Student: The target is a Streptomyces protein of peptidase inhibitor family I36, possibly just one domain of it: MNIAQRIGTLTAVTLAAVAGTVTFASSANAEGTWQCSHWYEGTACARTVSGGYDVSWYKQPEADGGGAHLTEFWLECLNGYRYNSAGAFWISPYETRTYVFSIGSRGSCRAKVVDYTTSKTFYSSYAG

The starting design is a 76-residue minibinder: DWLAELFAPFPRSRRRIVRAIRRMLREQGLGGKRRRWRRRYRAARRAGDAAALERLRNEILVQAIRFNPEAMRALQ

The two are predicted to dock like this:
Amino acid sequence: MNIAQRIGTLTAVTLAAVAGTVTFASSANAEGTWQCSHWYEGTACARTVSGGYDVSWYKQPEADGGGAHLTEFWLECLNGYRYNSAGAFWISPYETRTYVFSIGSRGSCRAKVVDYTTSKTFYSSYAG
Amino acid sequence: DWLAELFAPFPRSRRRIVRAIRRMLREQGLGGKRRRWRRRYRAARRAGDAAALERLRNEILVQAIRFNPEAMRALQ
């Protein structure tokens, strides 16, 4: 009888590599690491924070012009919902802008960066 | 004319921008939105709130770009 190896409930011990621990570790309420995707036009990132999701966009200059672009953050979640930010902003080359979606835990979500100046859209990797 | 004043920071494209916005407001029947935007403009100007003016300008630009992207091309 391999109970010692199994643990049963002990997973208390649980190093809990077993189910319970995994469940607890997947928290949108804990600060996560940045999940980024890199594009020619910039870098989009997302991470979990205690109140929801933090997103960022770093703008590179484009070949035809390095002017400011009218840009907006959205958050897209695997739960099917989309959330918009507090409005569009102008971002200049080499600037980084951030925004926090204070929506609590919504599972896995990614940043969606809409560039109205170029009619292009960029995404981060999923966070959470 | 409050729209022309709001878009004064875009001197090279102001006339095109304001014309596109007025066309959008007319064709979409957005009189209520126009009135709410004007009130926000007056309040922000009275308060000297440059950030609120910028947010309003950007909100209107987004709506106009969504309505007629071709008319708003080369925005700057």

Where do they meet?

Tutor: The structures and the effects of every substitution are inferred by computation, not measured. Most contacts come from the binder's fourth helix. Its N58 rests against target L70 and A88 and hydrogen-bonds to W90 and the A88 backbone. Binder L61 also meets target L70, while binder V62 and R66 engage target Y116. Elsewhere, binder F10 and L75 lie against target W90, and binder Q76 bonds to the backbone of target A68. On the target, L70 and W90 sit in strands, A88 and Y116 in loops.

Student: The first round is N58D/I65L. Binder N58 has those two hydrogen bonds, and I65, on the same helix, grazes target L70 and Y116. Would predicted binding suffer?

Tutor: Yes, severely, and no reliable bound arrangement emerges. Aspartate cannot donate a hydrogen bond as asparagine's amide does, which may matter beside the target backbone, but either substitution could be responsible.

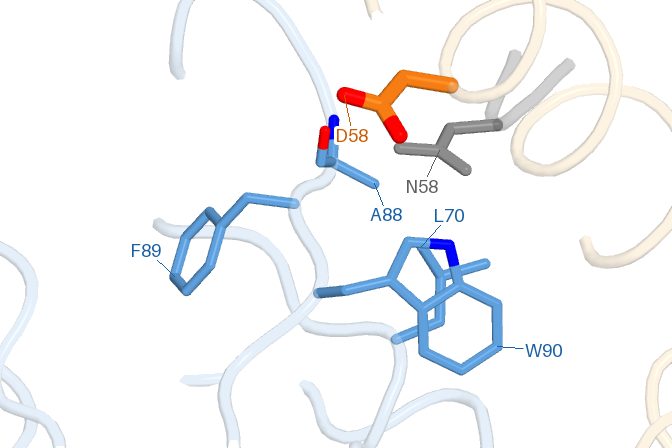
Binder N58D is shown with the old side chain gray, the new one orange, and target L70, A88, F89 and W90 blue. Dashes in these pictures mark polar contacts in a single prediction; the discussion ignores those that don't recur across predictions.

Student: Binder V62 leans on target Y116, and R66 hydrogen-bonds to it. Is the binder improved by V62I/R66W?

Tutor: It appears not; predicted binding worsens greatly, with no dependable placement. The added bulk or the lost arginine bond could be the cause. The starting design remains the current lead.

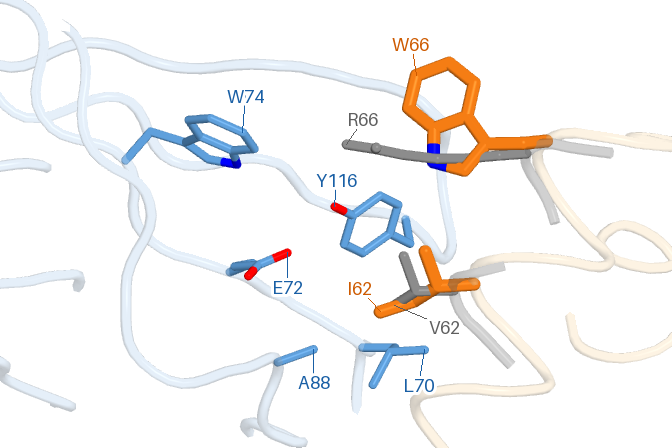
Binder V62I/R66W is shown with target L70, E72, W74, A88 and Y116.

Student: Is I65Y, at the position grazing target L70 and Y116, predicted to strengthen or weaken binding?

Tutor: It is predicted to strengthen it, and becomes the current lead. The tyrosine lies against target L70, Y116 and T117, its broad ring probably covering surface that isoleucine hardly reaches. The binder also shifts: its R73 gains a hydrogen bond to the target's T117 backbone, while F10 leaves target W90 and N58 stops packing against target A88.

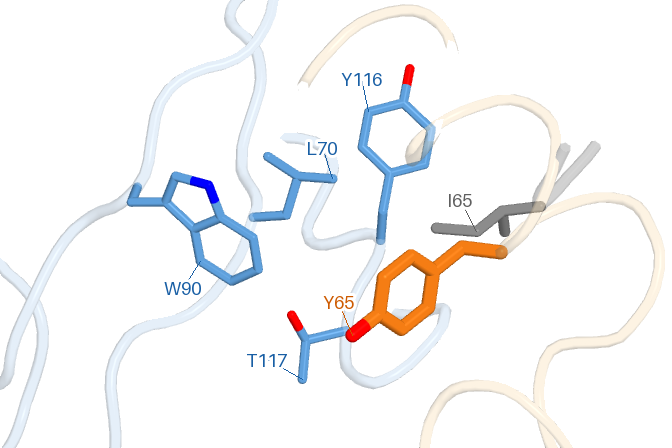
Binder I65Y is shown with target L70, W90, Y116 and T117.

Student: Binder P69, in the fifth helix, brushes target S119, and the terminal Q76 now only skims target A68 and T117. What's the verdict on P69I/Q76E?

Tutor: Unfavorable: much weaker predicted binding, with no convincing complex. Such faint contacts don't explain it, though replacing proline might alter the helix's local shape.

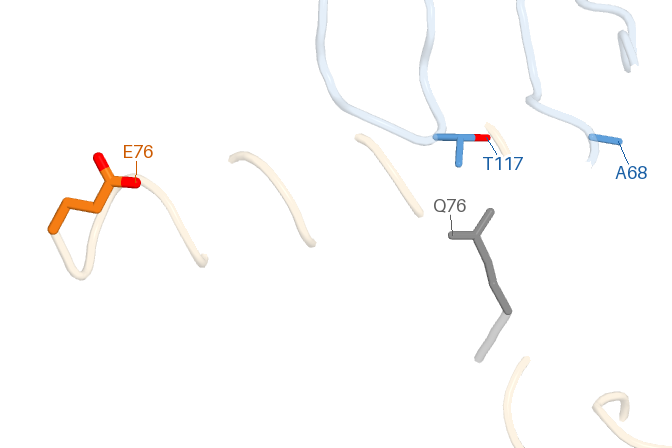
Binder Q76E is overlaid on the earlier design's pose, beside target A68 and T117.

Student: Binder V62 now sits against target L70 and Y116. If V62K were made, would binding suffer?

Tutor: No, it is predicted to hold steady. Lysine keeps the Y116 contact and exchanges packing against L70 for a salt bridge to target E72, plausibly an even trade. The current lead keeps valine.

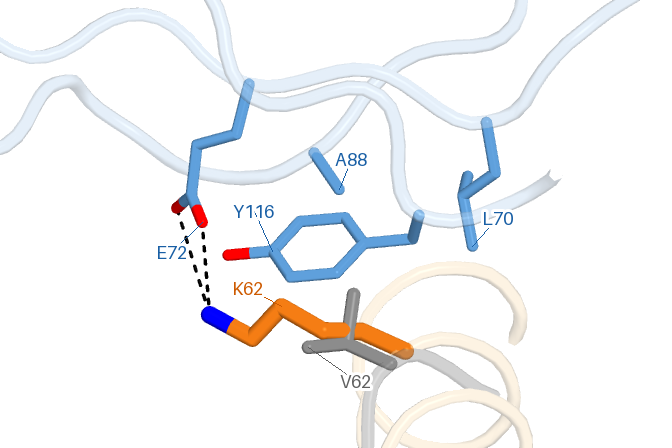
Binder V62K is shown with target L70, E72, A88 and Y116.

Student: Binder P69 is just within reach of target S119, and R73 rests on target T117 and bonds to its backbone. Is the binder improved by P69Y/R73S?

Tutor: It appears not; computed binding falls sharply, and the binder's position becomes uncertain. Serine is probably too short to replace arginine's contacts, although losing the proline may also matter.

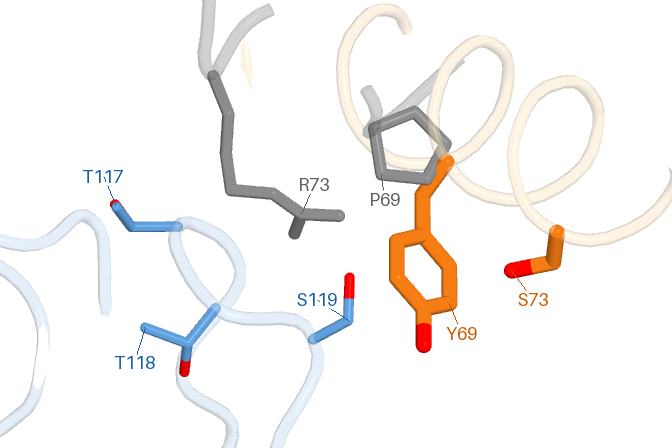
Binder P69Y/R73S is overlaid on the earlier design's pose, beside target T117, T118 and S119.

Student: L61H/R73A changes that same arginine along with binder L61, which lightly touches target L70 and W90. Is it predicted to strengthen or weaken binding?

Tutor: To weaken it greatly. Histidine does settle against target L70 and W90, and binder F10 returns to W90, but A73 makes no lasting contact. Losing the hold on target T117 may outweigh those gains, or polar histidine may suit the hydrophobic patch poorly.

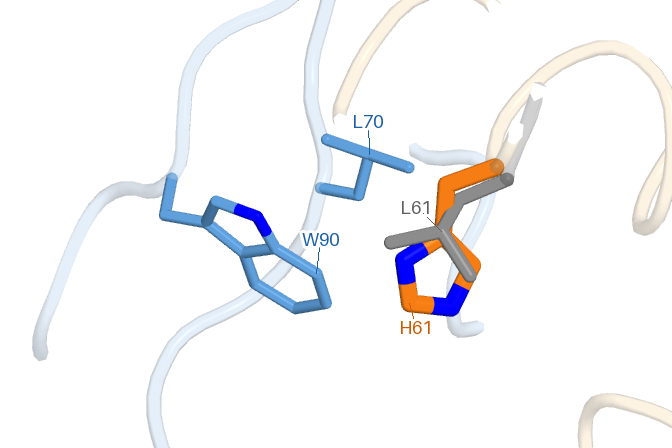
Binder L61H is shown with target L70 and W90.

Student: Binder Y65 spans target L70, Y116 and T117. What's the verdict on Y65L?

Tutor: Unfavorable: weaker predicted binding. Leucine retains only Y116, and the binder shifts, bringing its F10 against target W90. A smaller aliphatic side chain apparently cannot cover what the ring covers.

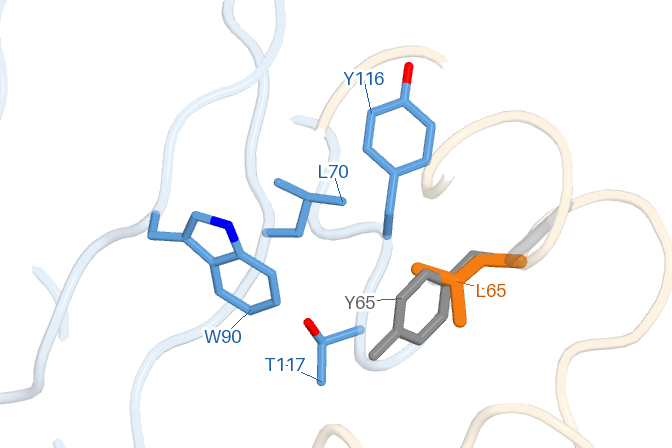
Binder Y65L is shown with target L70, W90, Y116 and T117.

Student: P69Q/R73H replaces the proline grazing target S119 and the arginine bonded to target T117. Would binding suffer?

Tutor: Yes, it is predicted to suffer badly, with no trustworthy docking. Histidine is shorter than arginine and mostly uncharged, so it may be a poor substitute, but its effect cannot be separated from the glutamine's.

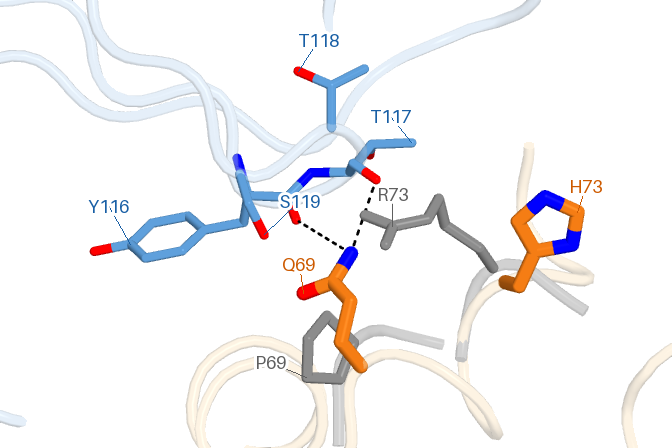
Binder P69Q/R73H is shown with target Y116, T117, T118 and S119.

Student: Is the binder improved by Q76M, at the tail residue that skims target A68 and T117?

Tutor: It appears so; predicted binding strengthens, and M76 joins Y65 in the current lead. Methionine lies against target W90, and its flexible, nonpolar side chain likely suits that broad indole ring.

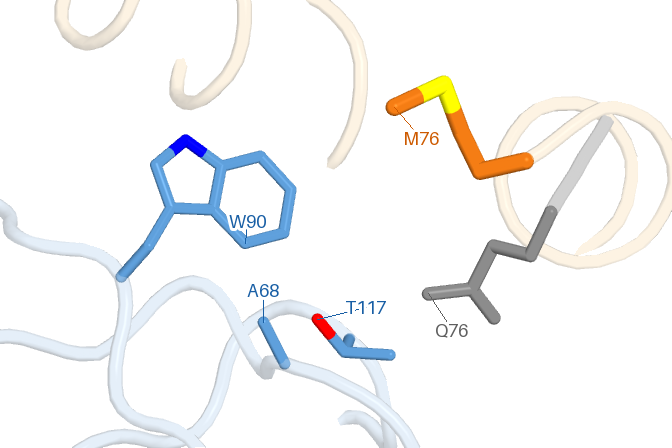
Binder Q76M is shown with target A68, W90 and T117.

Student: In this new lead, V62 still contacts target L70 and Y116. Is V62K predicted to strengthen or weaken binding here?

Tutor: Neither; predicted binding stays about the same, so valine remains. Lysine again pairs with target E72 and rests on Y116, and the salt bridge seems only to offset the lost L70 contact.

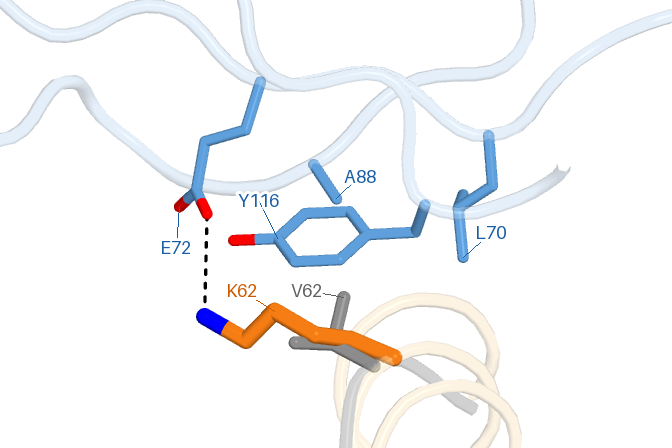
Binder V62K is shown beside target L70, E72, A88 and Y116.

Student: What's the verdict on Y65S, replacing the ring that meets target L70, Y116 and T117?

Tutor: Unfavorable: weaker modelled binding. Serine keeps only Y116. Binder V62 also loses target L70, and R66 loses target Y116, although L61 picks up target L70 and R73 reaches target T118. The tyrosine may help seat its neighbors as well as supply contacts of its own.

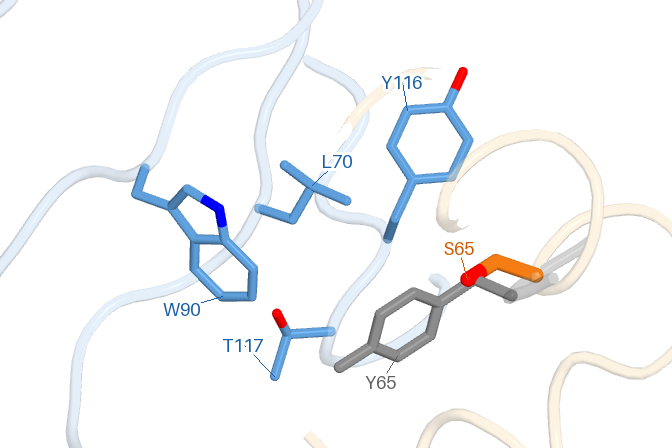
Binder Y65S is shown with target L70, W90, Y116 and T117.

Student: Binder V62 and Y65 share target L70 and Y116, with Y65 also on T117. If V62F/Y65V were made, would binding suffer?

Tutor: Yes, the predicted loss is large, and no credible complex forms. Moving the aromatic ring one helical turn may crowd position 62 while leaving a gap at 65, though neither effect is isolated.

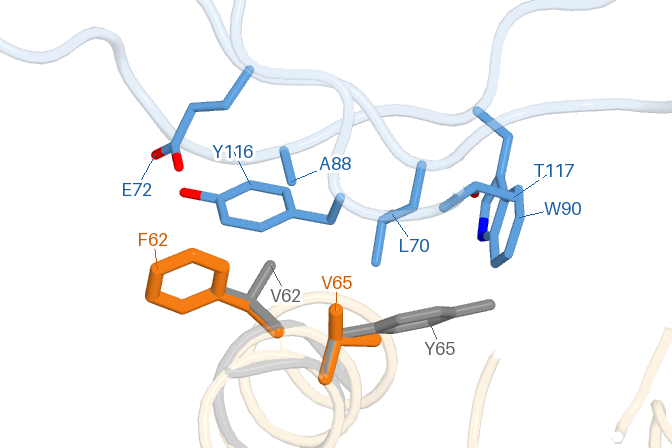
Binder V62F/Y65V is overlaid on the earlier design's pose, near target L70, E72, Y116 and T117.

Student: Binder N58 touches target L70 and hydrogen-bonds to W90 and the A88 backbone. Is the binder improved by N58E?

Tutor: It appears not; predicted binding worsens drastically, leaving no reliable placement. This time position 58 changes alone. Glutamate is longer, negatively charged and lacks a side-chain donor, so it probably cannot reproduce the amide's bonds.

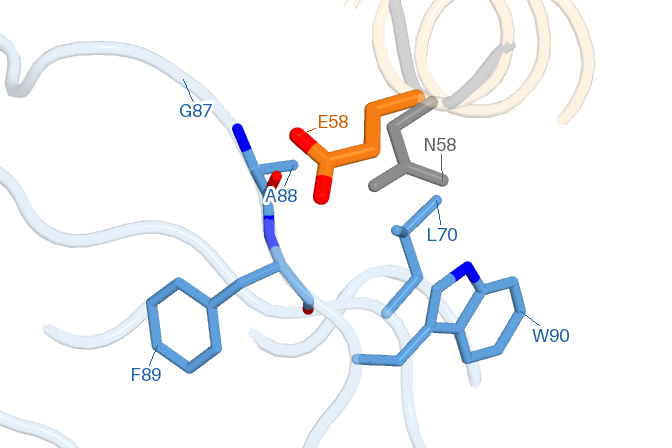
Binder N58E is overlaid on the earlier design's pose, near target L70, A88, F89 and W90.

Student: Is V62D, replacing the valine against target L70 and Y116, predicted to strengthen or weaken binding?

Tutor: To weaken it greatly, with the bound arrangement left uncertain. Aspartate likely gives up nonpolar packing while putting negative charge near target E72. That fits with positively charged lysine being tolerated here.

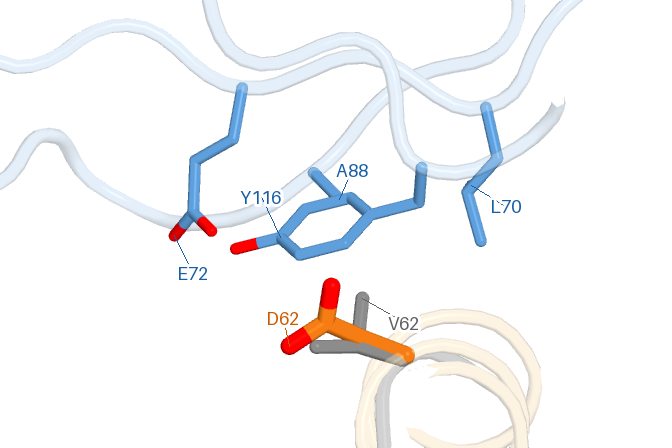
Binder V62D is overlaid on the earlier design's pose, near target L70, E72, A88 and Y116.

Student: Y65H puts a different ring where tyrosine meets target L70, Y116 and T117. What's the verdict?

Tutor: Unfavorable: far weaker predicted binding. Histidine touches target Y116 and bonds to its backbone, but misses L70 and T117, and binder R66 comes off Y116. A smaller, more polar ring seems insufficient, though the contacts don't explain why it fares worse than serine.

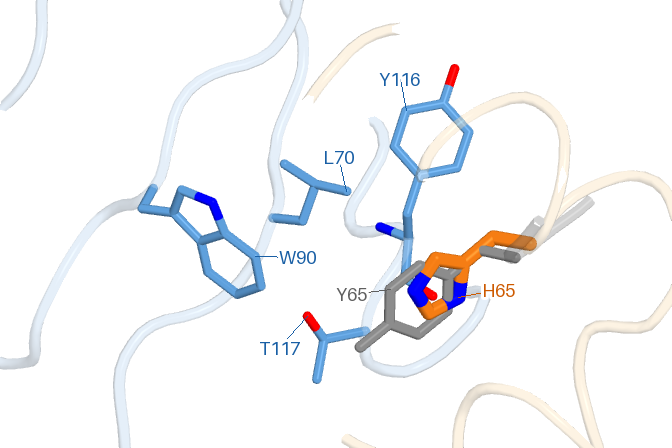
Binder Y65H is shown with target L70, W90, Y116 and T117.

Student: In the current lead, R73 hydrogen-bonds to target S119. If R73D were made, would binding suffer?

Tutor: Yes, predicted binding drops steeply. Aspartate finds no stable partner, and renewed packing of binder N58 against target A88 does not compensate. Arginine's reach and hydrogen-bond donors probably both matter at this edge of the site.

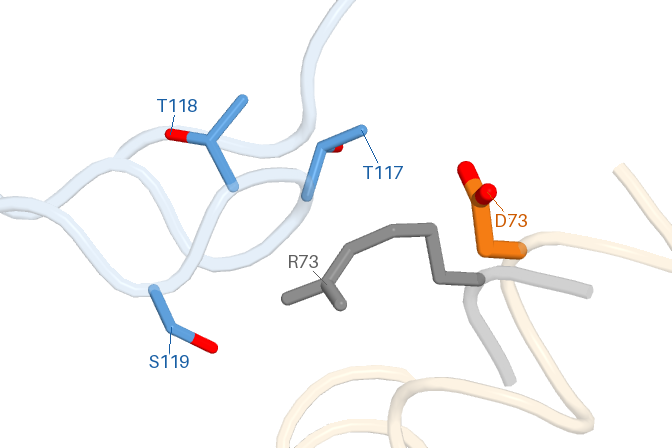
Binder R73D is shown with target T117, T118 and S119.

Student: Binder R55, in the fourth helix, has no consistent target contact, while V62 meets target L70 and Y116. Is the binder improved by R55L/V62K?

Tutor: It appears so; predicted binding strengthens, and both substitutions enter the current lead. K62 forms the salt bridge to target E72 and rests on Y116, L55 just brushes target A86, and N58 packs against target A88 again. Since V62K alone makes no real difference, R55L seems to contribute, by itself or together with the lysine. Its faint contact doesn't explain how.

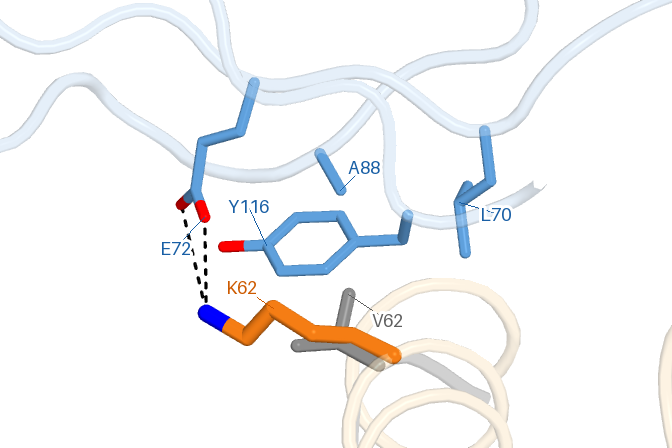
Binder V62K is shown among target L70, E72, A88 and Y116.

Student: Binder L61 now lies against target W90, and K62 engages target E72 and Y116. Is L61M/K62F predicted to strengthen or weaken binding?

Tutor: To weaken it greatly, with no dependable complex. Phenylalanine cannot keep the salt bridge and may be too bulky, but methionine could share the blame.

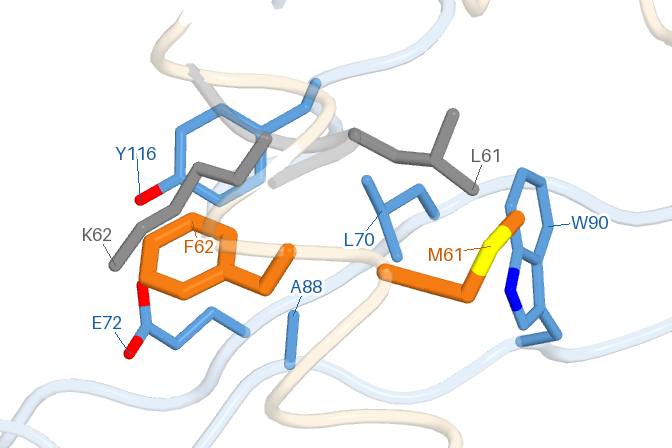
Binder L61M/K62F is shown with target L70, E72, A88, W90 and Y116.

Student: Which design comes out best overall?

Tutor: The one carrying R55L/V62K/I65Y/Q76M. Its interface is confidently modelled, and its predicted binding is far better than the starting design's. Its sequence is: DWLAELFAPFPRSRRRIVRAIRRMLREQGLGGKRRRWRRRYRAARRAGDAAALELLRNEILKQAYRFNPEAMRALM

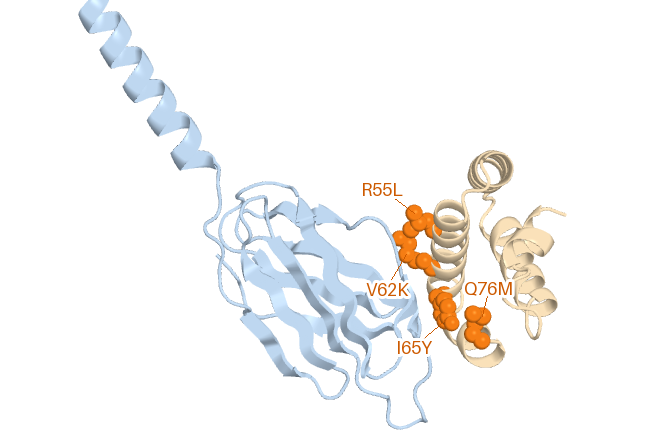
The whole final complex is shown with the target pale blue, the binder pale orange, and side chains that differ from the start as orange spheres.

Student: So what does this target want from a binder?

Tutor: The predictions favor covering target L70, W90 and Y116 with nonpolar surface, flanked by well-placed polar contacts. On the binder, that means asparagine at 58 to bond to target W90 and the A88 backbone, tyrosine at 65 to span target L70, Y116 and T117, and arginine at 73 to reach target T117 or S119. Binder L61 and M76 cover target W90, and R66 rests on target Y116. Position 62 accepts valine for packing or lysine for pairing with target E72, with lysine coming out ahead only alongside leucine at 55.

They disfavor acidic residues at binder positions 58, 62 and 73, and leucine, serine or histidine in place of Y65. Phenylalanine at 62 and replacements of binder L61, R66 or P69 also call for caution, though that evidence comes only from paired substitutions.